# Side-chain swaps in an antibody Fv against BolA

The target is the BolA protein from Rhodobacterales. Its site spans a helical face rich in arginine and histidine, a neighbouring strand and nearby loops.

Target sequence: MRLDAQIRDRLQAAFRPQRLEVINESAQHAGHAGDDGSGESHWRVRISDESFEGQSRIARHRAIHAAIGRDLMDRIHALAIEIG

Starting Fv: VH: EVQLVESGPALVKPTQTLTLTCSFSGFSLSTSEVNISWIRQPPGKALEWLALILTSPTLDYITYSSSLKTRLTISKDTSKSQVVLTMTNMDPVDTATYYCARLYDFDPGDDDALDLWGRGTLVTVSS VL: QPVLTQPPSASGTPGQRVTISCSGSSSNIGAGSVSWYQQVPGTAPKLLIYGNNKRPSGVPDRFSGSKSATSASLAISGLQSEDEADYYCAADDPYIPGTVVFGGGTKLTVL

Backbone model:
């Protein structure tokens, strides 16, 4: 199963978000000096959910990482999270 | 009184692995979790951020400086109220004072910063 | 990837207002949050400003912060001799929490 589909499924199950986009940004880091270019290293999540209201930025990130889980997070070099 | 104290060797030889411990006094987390960042400062030079751990009961969130990621590992020991940083393949350019600092969550909004710093520990890397 | 740039030094006399600049980019200062740290020589840094312009408890109101799309500024009014220290700006990443870039530092001398 593709990594984007697995991340999307876990976030959808945990939050029931109003907005969810899972974006592979690895190509934006490919081909530059010093970049190894793994093809699945850099990800962006754009998510909005009612449960994030009243939570701090740190608390929201903890919740999102917990929903994605260790096994998928270990396959990612960088994860940017946009709440909105 | 809440305090952070760094501990580790004052002298490390080139190629060796550095292990630093950040110990907490004045609080024992029964209702909250600790967020610890590591920062270093070479003598007479600027601060450099190294790593962060945000603790949780199920999964810690860990981020490393991109330039040093392959050399750094951060972990926690909740029972001892400690966070541990290891840095492999030490070199004389890594000579610095190493600080641990708390990332404090100032409100449920988006504001956080390093509000509590340990006194630092000088690590000298030489033959 | 842009480095935050601060003047290496600044000076003033007691009672004056001094500003310390921190130049960056829209991707760090513009999009993120800025904090400022004071470091008296031989001591650990101390948080002075968080969230661009907020003071933690115990920091006098003569310290203030501001930012624009590409720069930040720390202002010290009513300069006192104990304000002689190094000052560092820092910017976080708006999307990868805990990732902080420090400026090069400014040595403030009180004449």
């Amino acid at each position: 199963m593709r990594l984007d589909a697995q991340i999307r499924d876990r976030l959808q199950a945990a939050f029931r978000p109003q907005r969810l986009e899972v974006i592979n940004e690895s190509a934006q880091h490919a081909g530059h000096a010093g970049d190894d270019g793994s093809g699945e290293s850099h990800w962006r999540v754009r998510i909005s959910d009612e449960s994030f209201e009243g939570q701090s930025r740190i608390a929201r990130h903890r919740a999102i990482h917990a929903a994605i889980g260790r096994d998928l997070m270990d396959r990612i070099h960088a994860l940017a999270i946009e709440i909105g | 009184e809440v305090q952070l104290v760094e501990s580790g060797p004052a002298l490390v030889k080139p190629t060796q692995t550095l292990t630093l411990t950040c110990s907490f006094s004045g609080f024992s987390l029964s209702t909250s979790e600790v967020n610890i960042s590591w920062i270093r400062q070479p003598p007479g030079k600027a601060l450099e951020w190294l790593a962060l751990i945000l603790t949780s009961p199920t999964l810690d969130y860990i981020t490393y400086s991109s330039s040093l990621k392959t050399r750094l590992t951060i972990s926690k020991d909740t029972s001892k109220s400690q966070v541990v940083l290891t840095m492999t393949n030490m070199d004389p350019v890594d000579t610095a004072t190493y600080y641990c600092a708390r990332l404090y969550d100032f409100d449920p909004g988006d504001d956080d910063a390093l509000d509590l710093w340990g006194r630092g520990t000088l690590v000298t890397v030489s033959s | 990837q842009p480095v935050l740039t601060q003047p290496p030094s600044a000076s003033g006399t007691p009672g004056q207002r001094v500003t310390i600049s921190c130049s960056g980019s829209s991707s760090n200062i513009g999009a993120g949050s800025v904090s400022w740290y004071q470091q008296v020589p031989g001591t650990a840094p101390k948080l002075l400003i968080y969230g661009n312009n907020k003071r933690p408890s115990g920091v006098p109101d003569r310290f203030s912060g501001s930012k624009s799309a590409t720069s930040a500024s720390l202002a010290i009014s009513g300069l006192q001799s104990e304000d002689e220290a190094d000052y560092y700006c820092a910017a976080d990443d708006p999307y990868i929490p805990g990732t902080v870039v420090f400026g090069g530092g400014t040595k403030l001398t009180v004449l």

All structures here are computed, and every outcome is a prediction from the modelled interface rather than a measurement. Numbering runs sequentially along each chain.

At the start, the heavy-chain loops address target Ile58, Arg62 and His65, while light-chain CDR-L3 reaches target Arg57, His61 and the strand from Ala80 to Glu82. Each mutant is built on, and compared with, the best design so far, called the incumbent.

## 1. Light-chain Pro94Val

Binding-wise, the Pro94Val variant is predicted to be impaired. Light-chain Pro94 makes a backbone hydrogen bond to target Arg57, but with valine the complex cannot be modelled reliably. Proline's ring restricts the backbone, so it may help shape CDR-L3.

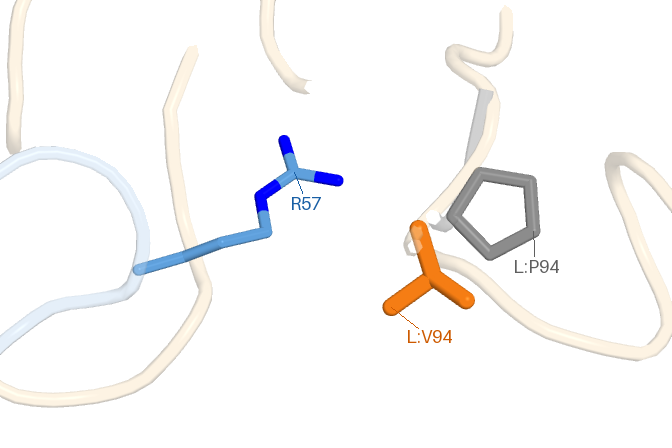
Light-chain Pro94Val beside target Arg57, with the old side chain gray, the new one orange and target residues blue. Here and below, any dashes link polar atoms that lie close in one sampled model; some don't hold up in repeat predictions, and the text doesn't count them.

## 2. Light-chain Pro97Leu

Predicted affinity class for Pro97Leu: improved. Proline touches only target His61, whereas leucine also reaches Arg57 and Ile58. The longer, branched side chain probably buries more of the helix's nonpolar surface. Heavy-chain Lys69 also gains a hydrogen bond to the backbone of target Ile76. This mutant becomes the incumbent.

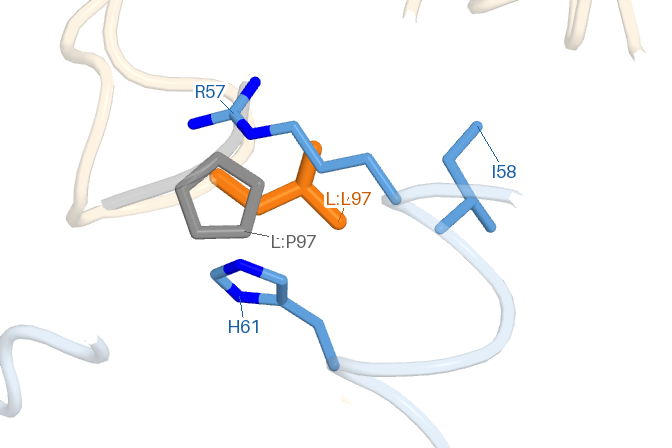
Light-chain Pro97Leu with target Arg57, Ile58 and His61.

## 3. Light-chain Asp92Gln

Variant Asp92Gln, modelled against the target, shows about the same affinity. The salt bridge to target Arg57 becomes a hydrogen bond, and a few heavy-chain contacts lapse. A neutral polar partner seems sufficient here. The incumbent stays.

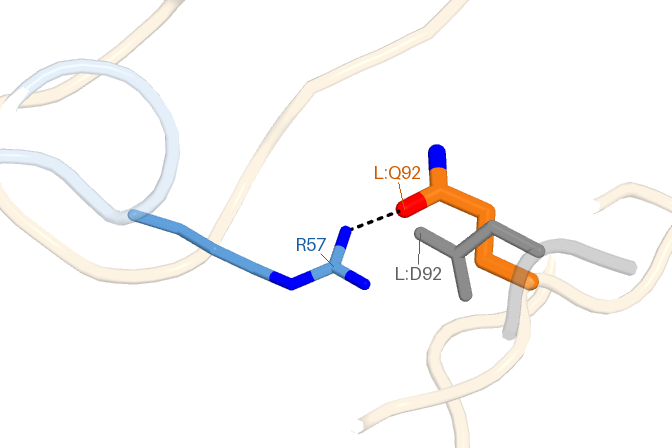
Light-chain Asp92Gln with target Arg57.

## 4. Heavy-chain Glu33Lys

With Glu33Lys, predicted binding more or less stays put. Glutamate forms a salt bridge with target Arg62, while lysine lies against that arginine, bringing like charges together. Tolerance of this reversal suggests that the bridge contributes little. The swap is not kept.

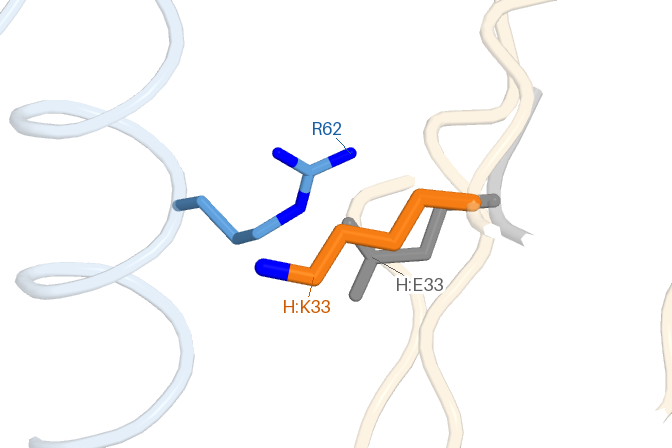
Heavy-chain Glu33Lys with target Arg62.

## 5. Heavy-chain Tyr61Met/Asp110Asn and light-chain Pro94Val

Given these swaps, the binder will likely bind the target worse. Heavy-chain Met61 keeps tyrosine's contacts with target His61 and His65. Heavy-chain Asn110 gives up the salt bridge to target Arg60 and only grazes Arg57. Light-chain Val94 retains the backbone bond to target Arg57, yet is a suspect because it was unfavorable alone. None is carried forward.

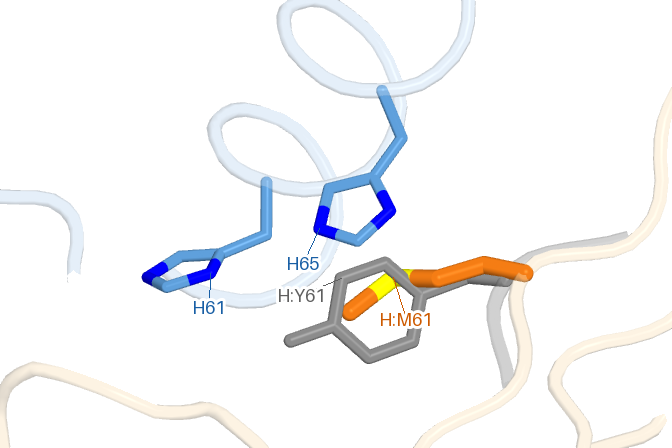
Heavy-chain Tyr61Met with target His61 and His65.

## 6. Light-chain Tyr95Asp

Binding-wise, the Tyr95Asp variant is predicted to be essentially unchanged. Tyrosine lies along target Ala80, Ile81 and Glu82. Aspartate keeps the Ala80 contact and the backbone-to-backbone hydrogen bond with Ile81, and adds a salt bridge to target Arg44, but sits near the like-charged Glu82. Gains and costs may cancel. Tyrosine stays.

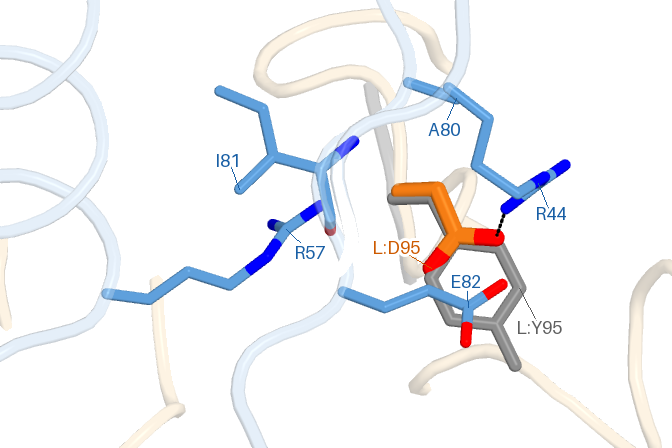
Light-chain Tyr95Asp with target Arg44, Ala80, Ile81 and Glu82.

## 7. Heavy-chain Tyr61Met/Asp105Glu and light-chain Pro94Val

Predicted affinity class for this combination: compromised. Heavy-chain Glu105 preserves aspartate's hydrogen bond to target Ser56 and its contact with Ile58. Heavy-chain Met61 holds target His65 but not His61, and light-chain Val94 loses the backbone bond to target Arg57. Valine again accompanies a setback, though the effects cannot be separated. The incumbent stands.

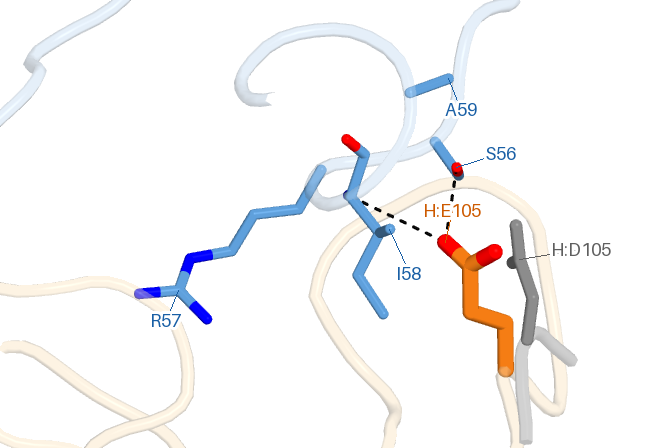
Heavy-chain Asp105Glu with target Ser56, Arg57, Ile58 and Ala59.

## 8. Heavy-chain Ser32Thr

Variant Ser32Thr, modelled against the target, shows no appreciable change in affinity. Neither residue at this CDR-H1 position makes steady contact, so the added methyl group presumably has nothing to engage. Serine stays.

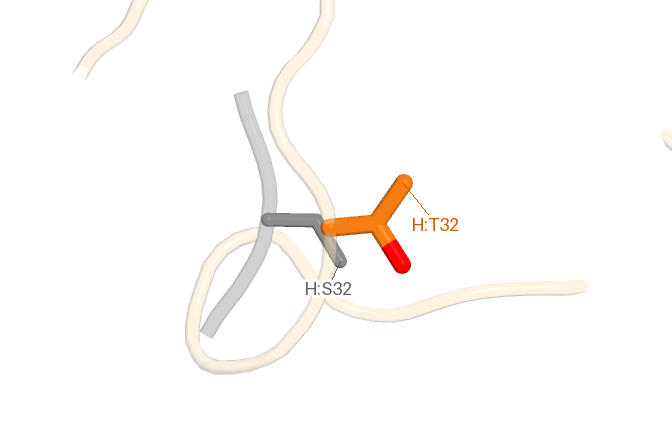
Heavy-chain Ser32Thr, with no target residue close enough to be drawn.

## 9. Heavy-chain Asp112Phe

With Asp112Phe, predicted binding goes down. In the incumbent, this CDR-H3 aspartate forms a salt bridge with target Arg57 and touches Ile58. Phenylalanine rests against Arg57 but cannot pair with its charge, and both it and heavy-chain Leu103 lack contact with target Ile58. A small acid appears to suit this spot better than a bulky ring, and aspartate stays.

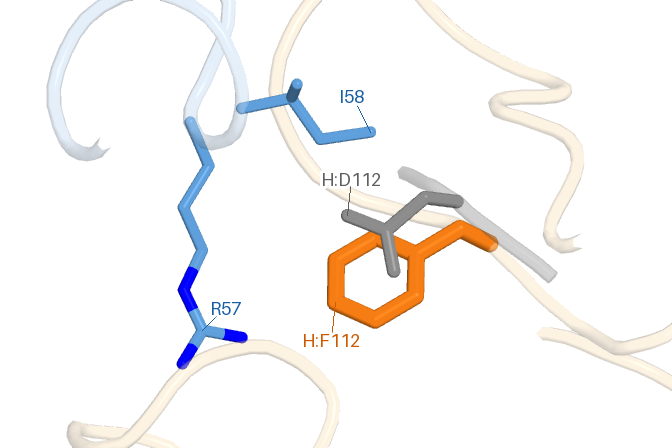
Heavy-chain Asp112Phe with target Arg57 and Ile58.

## 10. Heavy-chain Val34Ile/Leu59Asn/Tyr61Arg/Asp110Glu

Given these swaps, the binder will likely bind far worse. In the incumbent, heavy-chain Val34 brushes target Arg62, Leu59 meets target Gly69 and Arg70, Tyr61 covers target His61 and His65, and Asp110 pairs with target Arg60. The mutant has no dependable docked structure. An arginine may be unwelcome against this basic helix, but no single swap can be blamed. All are dropped.

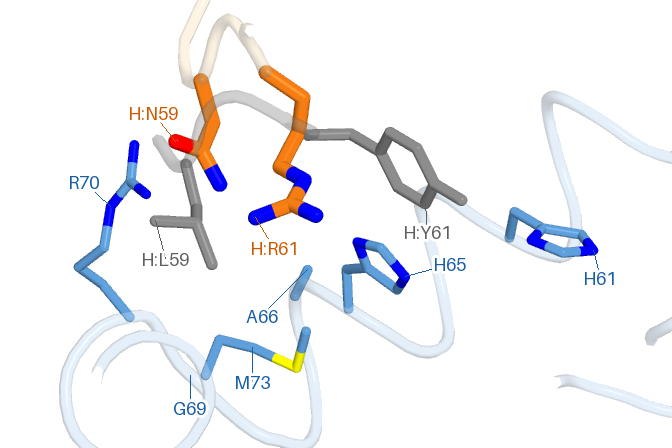
Heavy-chain Tyr61Arg/Leu59Asn with target His61, His65, Ala66, Gly69, Arg70 and Met73.

## 11. Heavy-chain Leu59Glu/Tyr61Met/Asp110Asn and light-chain Asp92Gln

Binding-wise, this variant is predicted to be improved. Heavy-chain Glu59 trades leucine's contacts with target Gly69 and Arg70 for a backbone hydrogen bond to Arg62. Heavy-chain Met61 lies against target His61 and His65, while Asn110 gives up the bridge to target Arg60. Light-chain Gln92 hydrogen-bonds to target Arg57.

Hydrogen bonds from heavy-chain Asn35 and light-chain Pro94 disappear, so the contacts alone do not explain the gain. All four swaps enter the new incumbent.

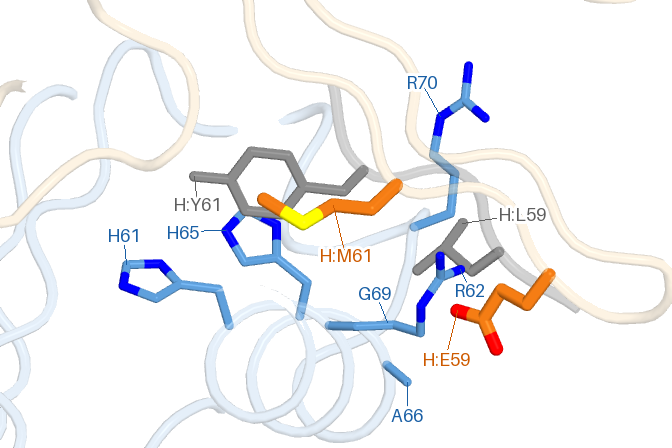
Heavy-chain Tyr61Met/Leu59Glu with target His61, Arg62, His65, Ala66, Gly69 and Arg70.

## 12. Heavy-chain Leu54Gln/Leu103Arg/Asp112Ser

Predicted affinity class for Leu54Gln/Leu103Arg/Asp112Ser: severely compromised. All three original residues touch target Ile58, with heavy-chain Leu54 also meeting target Arg62 and Asp112 bridging to target Arg57. No trustworthy complex emerges for the mutant. Replacing the leucines with polar groups while removing the acid plausibly dismantles the patch around Ile58. The incumbent stays.

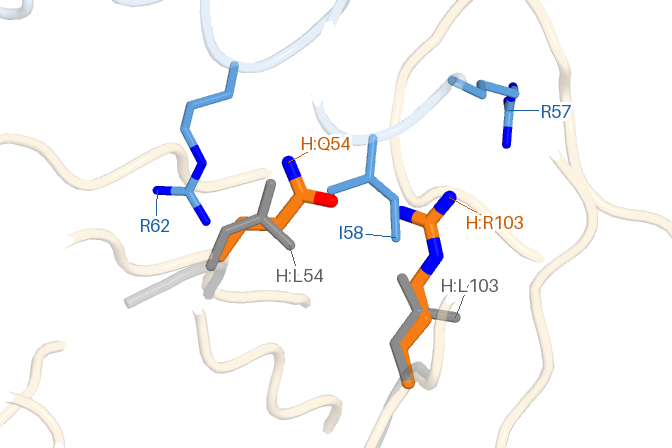
Heavy-chain Leu54Gln/Leu103Arg, laid onto the earlier design's pose, with target Arg57, Ile58 and Arg62.

## 13. Heavy-chain Asp105Glu/Ala113Asp and light-chain Thr99Tyr

This variant, modelled against the target, shows a gain in affinity. Heavy-chain Glu105 keeps the contacts with target Ser56 and Ile58, and the other two positions make no steady contact before or after.

The differences appear in the heavy-chain framework. Ser67 now touches target Ala33, and Lys69 rests against target Ile76 and bonds to the backbone of target Met73, while backbone-mediated bonds to target His77 are lost. A small shift in docking may be responsible, but no swap can be singled out. This mutant becomes the incumbent.

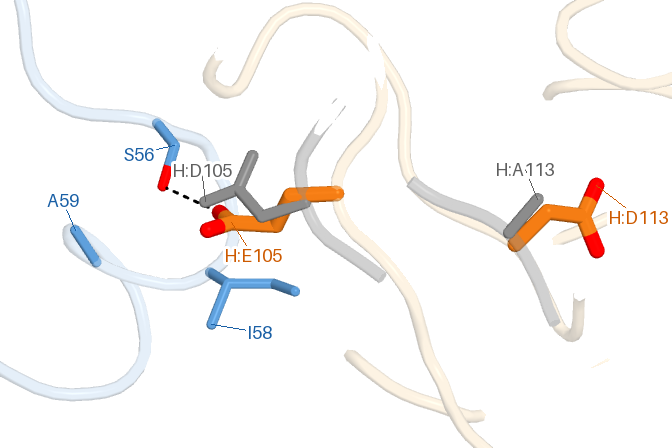
Heavy-chain Asp105Glu/Ala113Asp with target Ser56, Ile58 and Ala59.

## 14. Heavy-chain Met61Tyr

With Met61Tyr, predicted binding goes down. Methionine touches both target His61 and His65, whereas the restored tyrosine reaches only His65. This single reversion supports methionine in the current background, perhaps because its flexible chain adapts better to the histidines. Methionine stays.

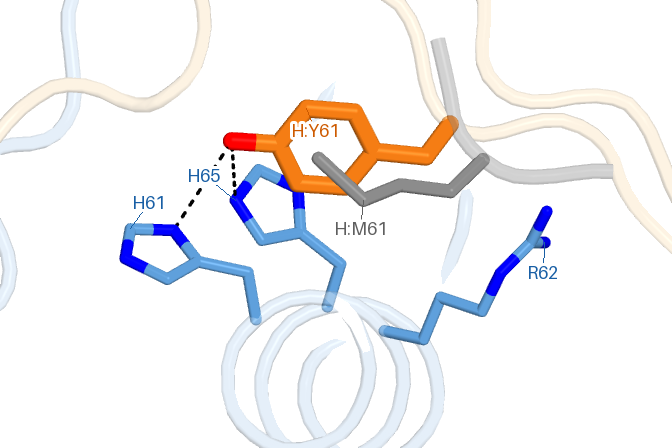
Heavy-chain Met61Tyr with target His61, Arg62 and His65.

## 15. Heavy-chain Asp112Met and light-chain Ile96Trp/Leu97Glu

Given these swaps, the binder will likely bind much worse. Heavy-chain Met112 touches target Arg57 and Ile58 but forms no salt bridge. Light-chain Trp96 meets target His61 instead of Ala80, and Glu97 leaves leucine's place on the helix for target Ala78. Heavy-chain Leu54 also loses target Arg62. The lost charge pair and the displaced CDR-L3 contacts could each contribute. None is kept.

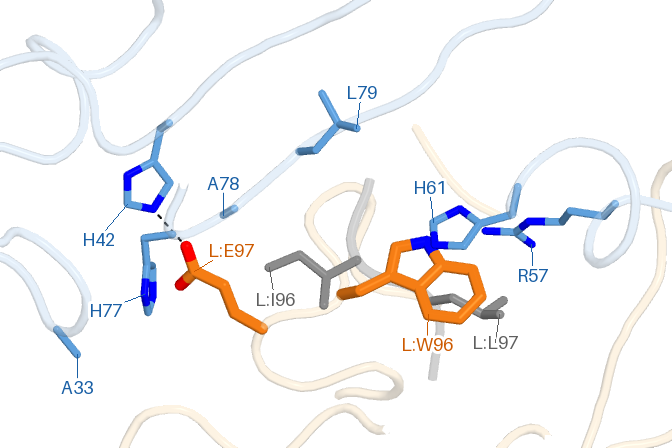
Light-chain Leu97Glu/Ile96Trp, with the old binder laid onto the new pose, near target Arg57, His61, His77, Ala78 and Leu79.

## 16. Heavy-chain Asp112Ala and light-chain Tyr95Arg/Leu97Met

Binding-wise, this variant is predicted to be greatly impaired. Heavy-chain Ala112 loses the bridge to target Arg57 and scarcely reaches Ile58, and heavy-chain Leu54 comes away from target Ile58 and Arg62. Light-chain Arg95 keeps the strand contacts but puts positive charge near target Arg44, while Met97 preserves leucine's contacts. The charge changes are the likelier causes, although neither is isolated. The incumbent stands.

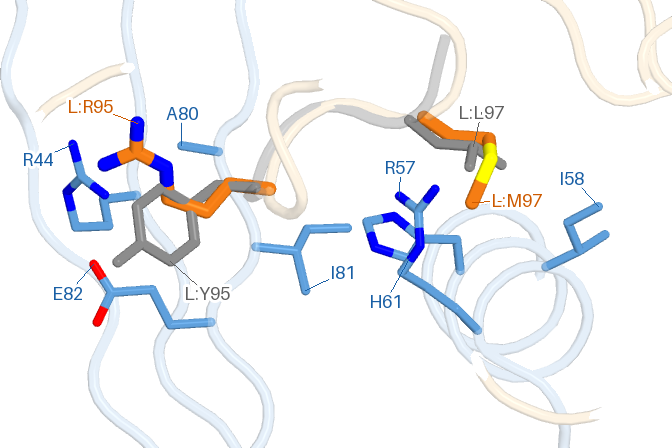
Light-chain Tyr95Arg/Leu97Met with target Arg44, Arg57, Ile58, His61 and Ala80 to Glu82.

## 17. Heavy-chain Leu54Pro

Predicted affinity class for Leu54Pro: compromised. Leucine lies against target Ile58 and Arg62, whereas proline makes no steady contact, and neighbouring heavy-chain Thr55 loses its backbone bond to target Arg62. A new salt bridge from heavy-chain Glu59 to that arginine does not compensate. Proline probably removes useful nonpolar contact and may also distort CDR-H2. Leucine stays.

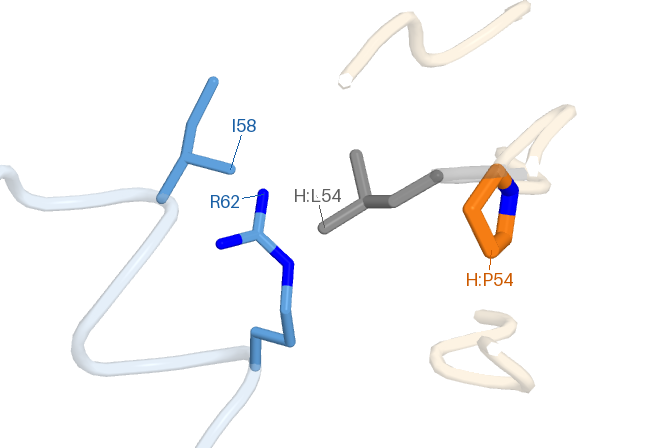
Heavy-chain Leu54Pro with target Ile58 and Arg62.

## The final design

The best design is mutant 13, carrying heavy-chain Leu59Glu/Tyr61Met/Asp105Glu/Asp110Asn/Ala113Asp and light-chain Asp92Gln/Pro97Leu/Thr99Tyr. Its interface is confidently modelled, and it is predicted to bind far better than the starting Fv.

Final Fv: VH: EVQLVESGPALVKPTQTLTLTCSFSGFSLSTSEVNISWIRQPPGKALEWLALILTSPTEDMITYSSSLKTRLTISKDTSKSQVVLTMTNMDPVDTATYYCARLYEFDPGNDDDLDLWGRGTLVTVSS VL: QPVLTQPPSASGTPGQRVTISCSGSSSNIGAGSVSWYQQVPGTAPKLLIYGNNKRPSGVPDRFSGSKSATSASLAISGLQSEDEADYYCAAQDPYILGYVVFGGGTKLTVL

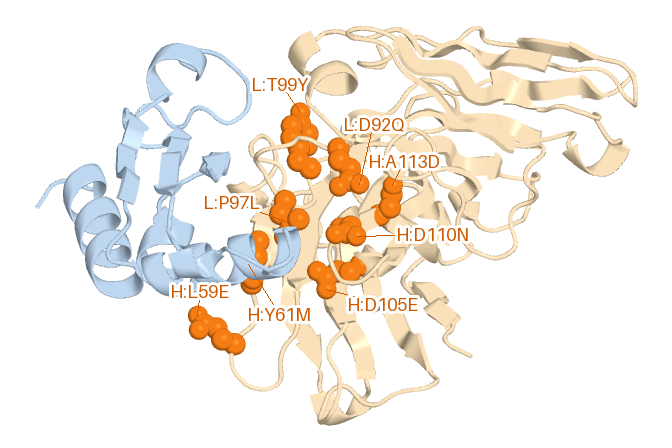
The final complex, with the target pale blue, the binder pale orange and side chains that differ from the start as orange spheres.

## What this target wants

The predictions favor nonpolar side chains along the target helix: heavy-chain Leu54 and Leu103 at target Ile58, light-chain Leu97 across target Arg57, Ile58 and His61, and heavy-chain Met61 against target His61 and His65. Single swaps support the residues at binder positions 54, 97 and 61, while the case for Leu103 is indirect.

They also favor an acid at heavy-chain 112 to pair with target Arg57, since every mutant lacking it fares worse. Other charge pairs seem dispensable, as light-chain 92 accepts a neutral amide and heavy-chain 33 tolerates reversal. At the target strand, light-chain 95 keeps its backbone bond to target Ile81 with every side chain tried, and tyrosine or aspartate serves about equally.

The predictions argue against valine in place of light-chain Pro94, proline at heavy-chain 54 and uncharged residues at heavy-chain 112. On the weaker evidence of combined swaps, they also discourage new arginines facing this basic surface and polar replacements for the leucines around target Ile58.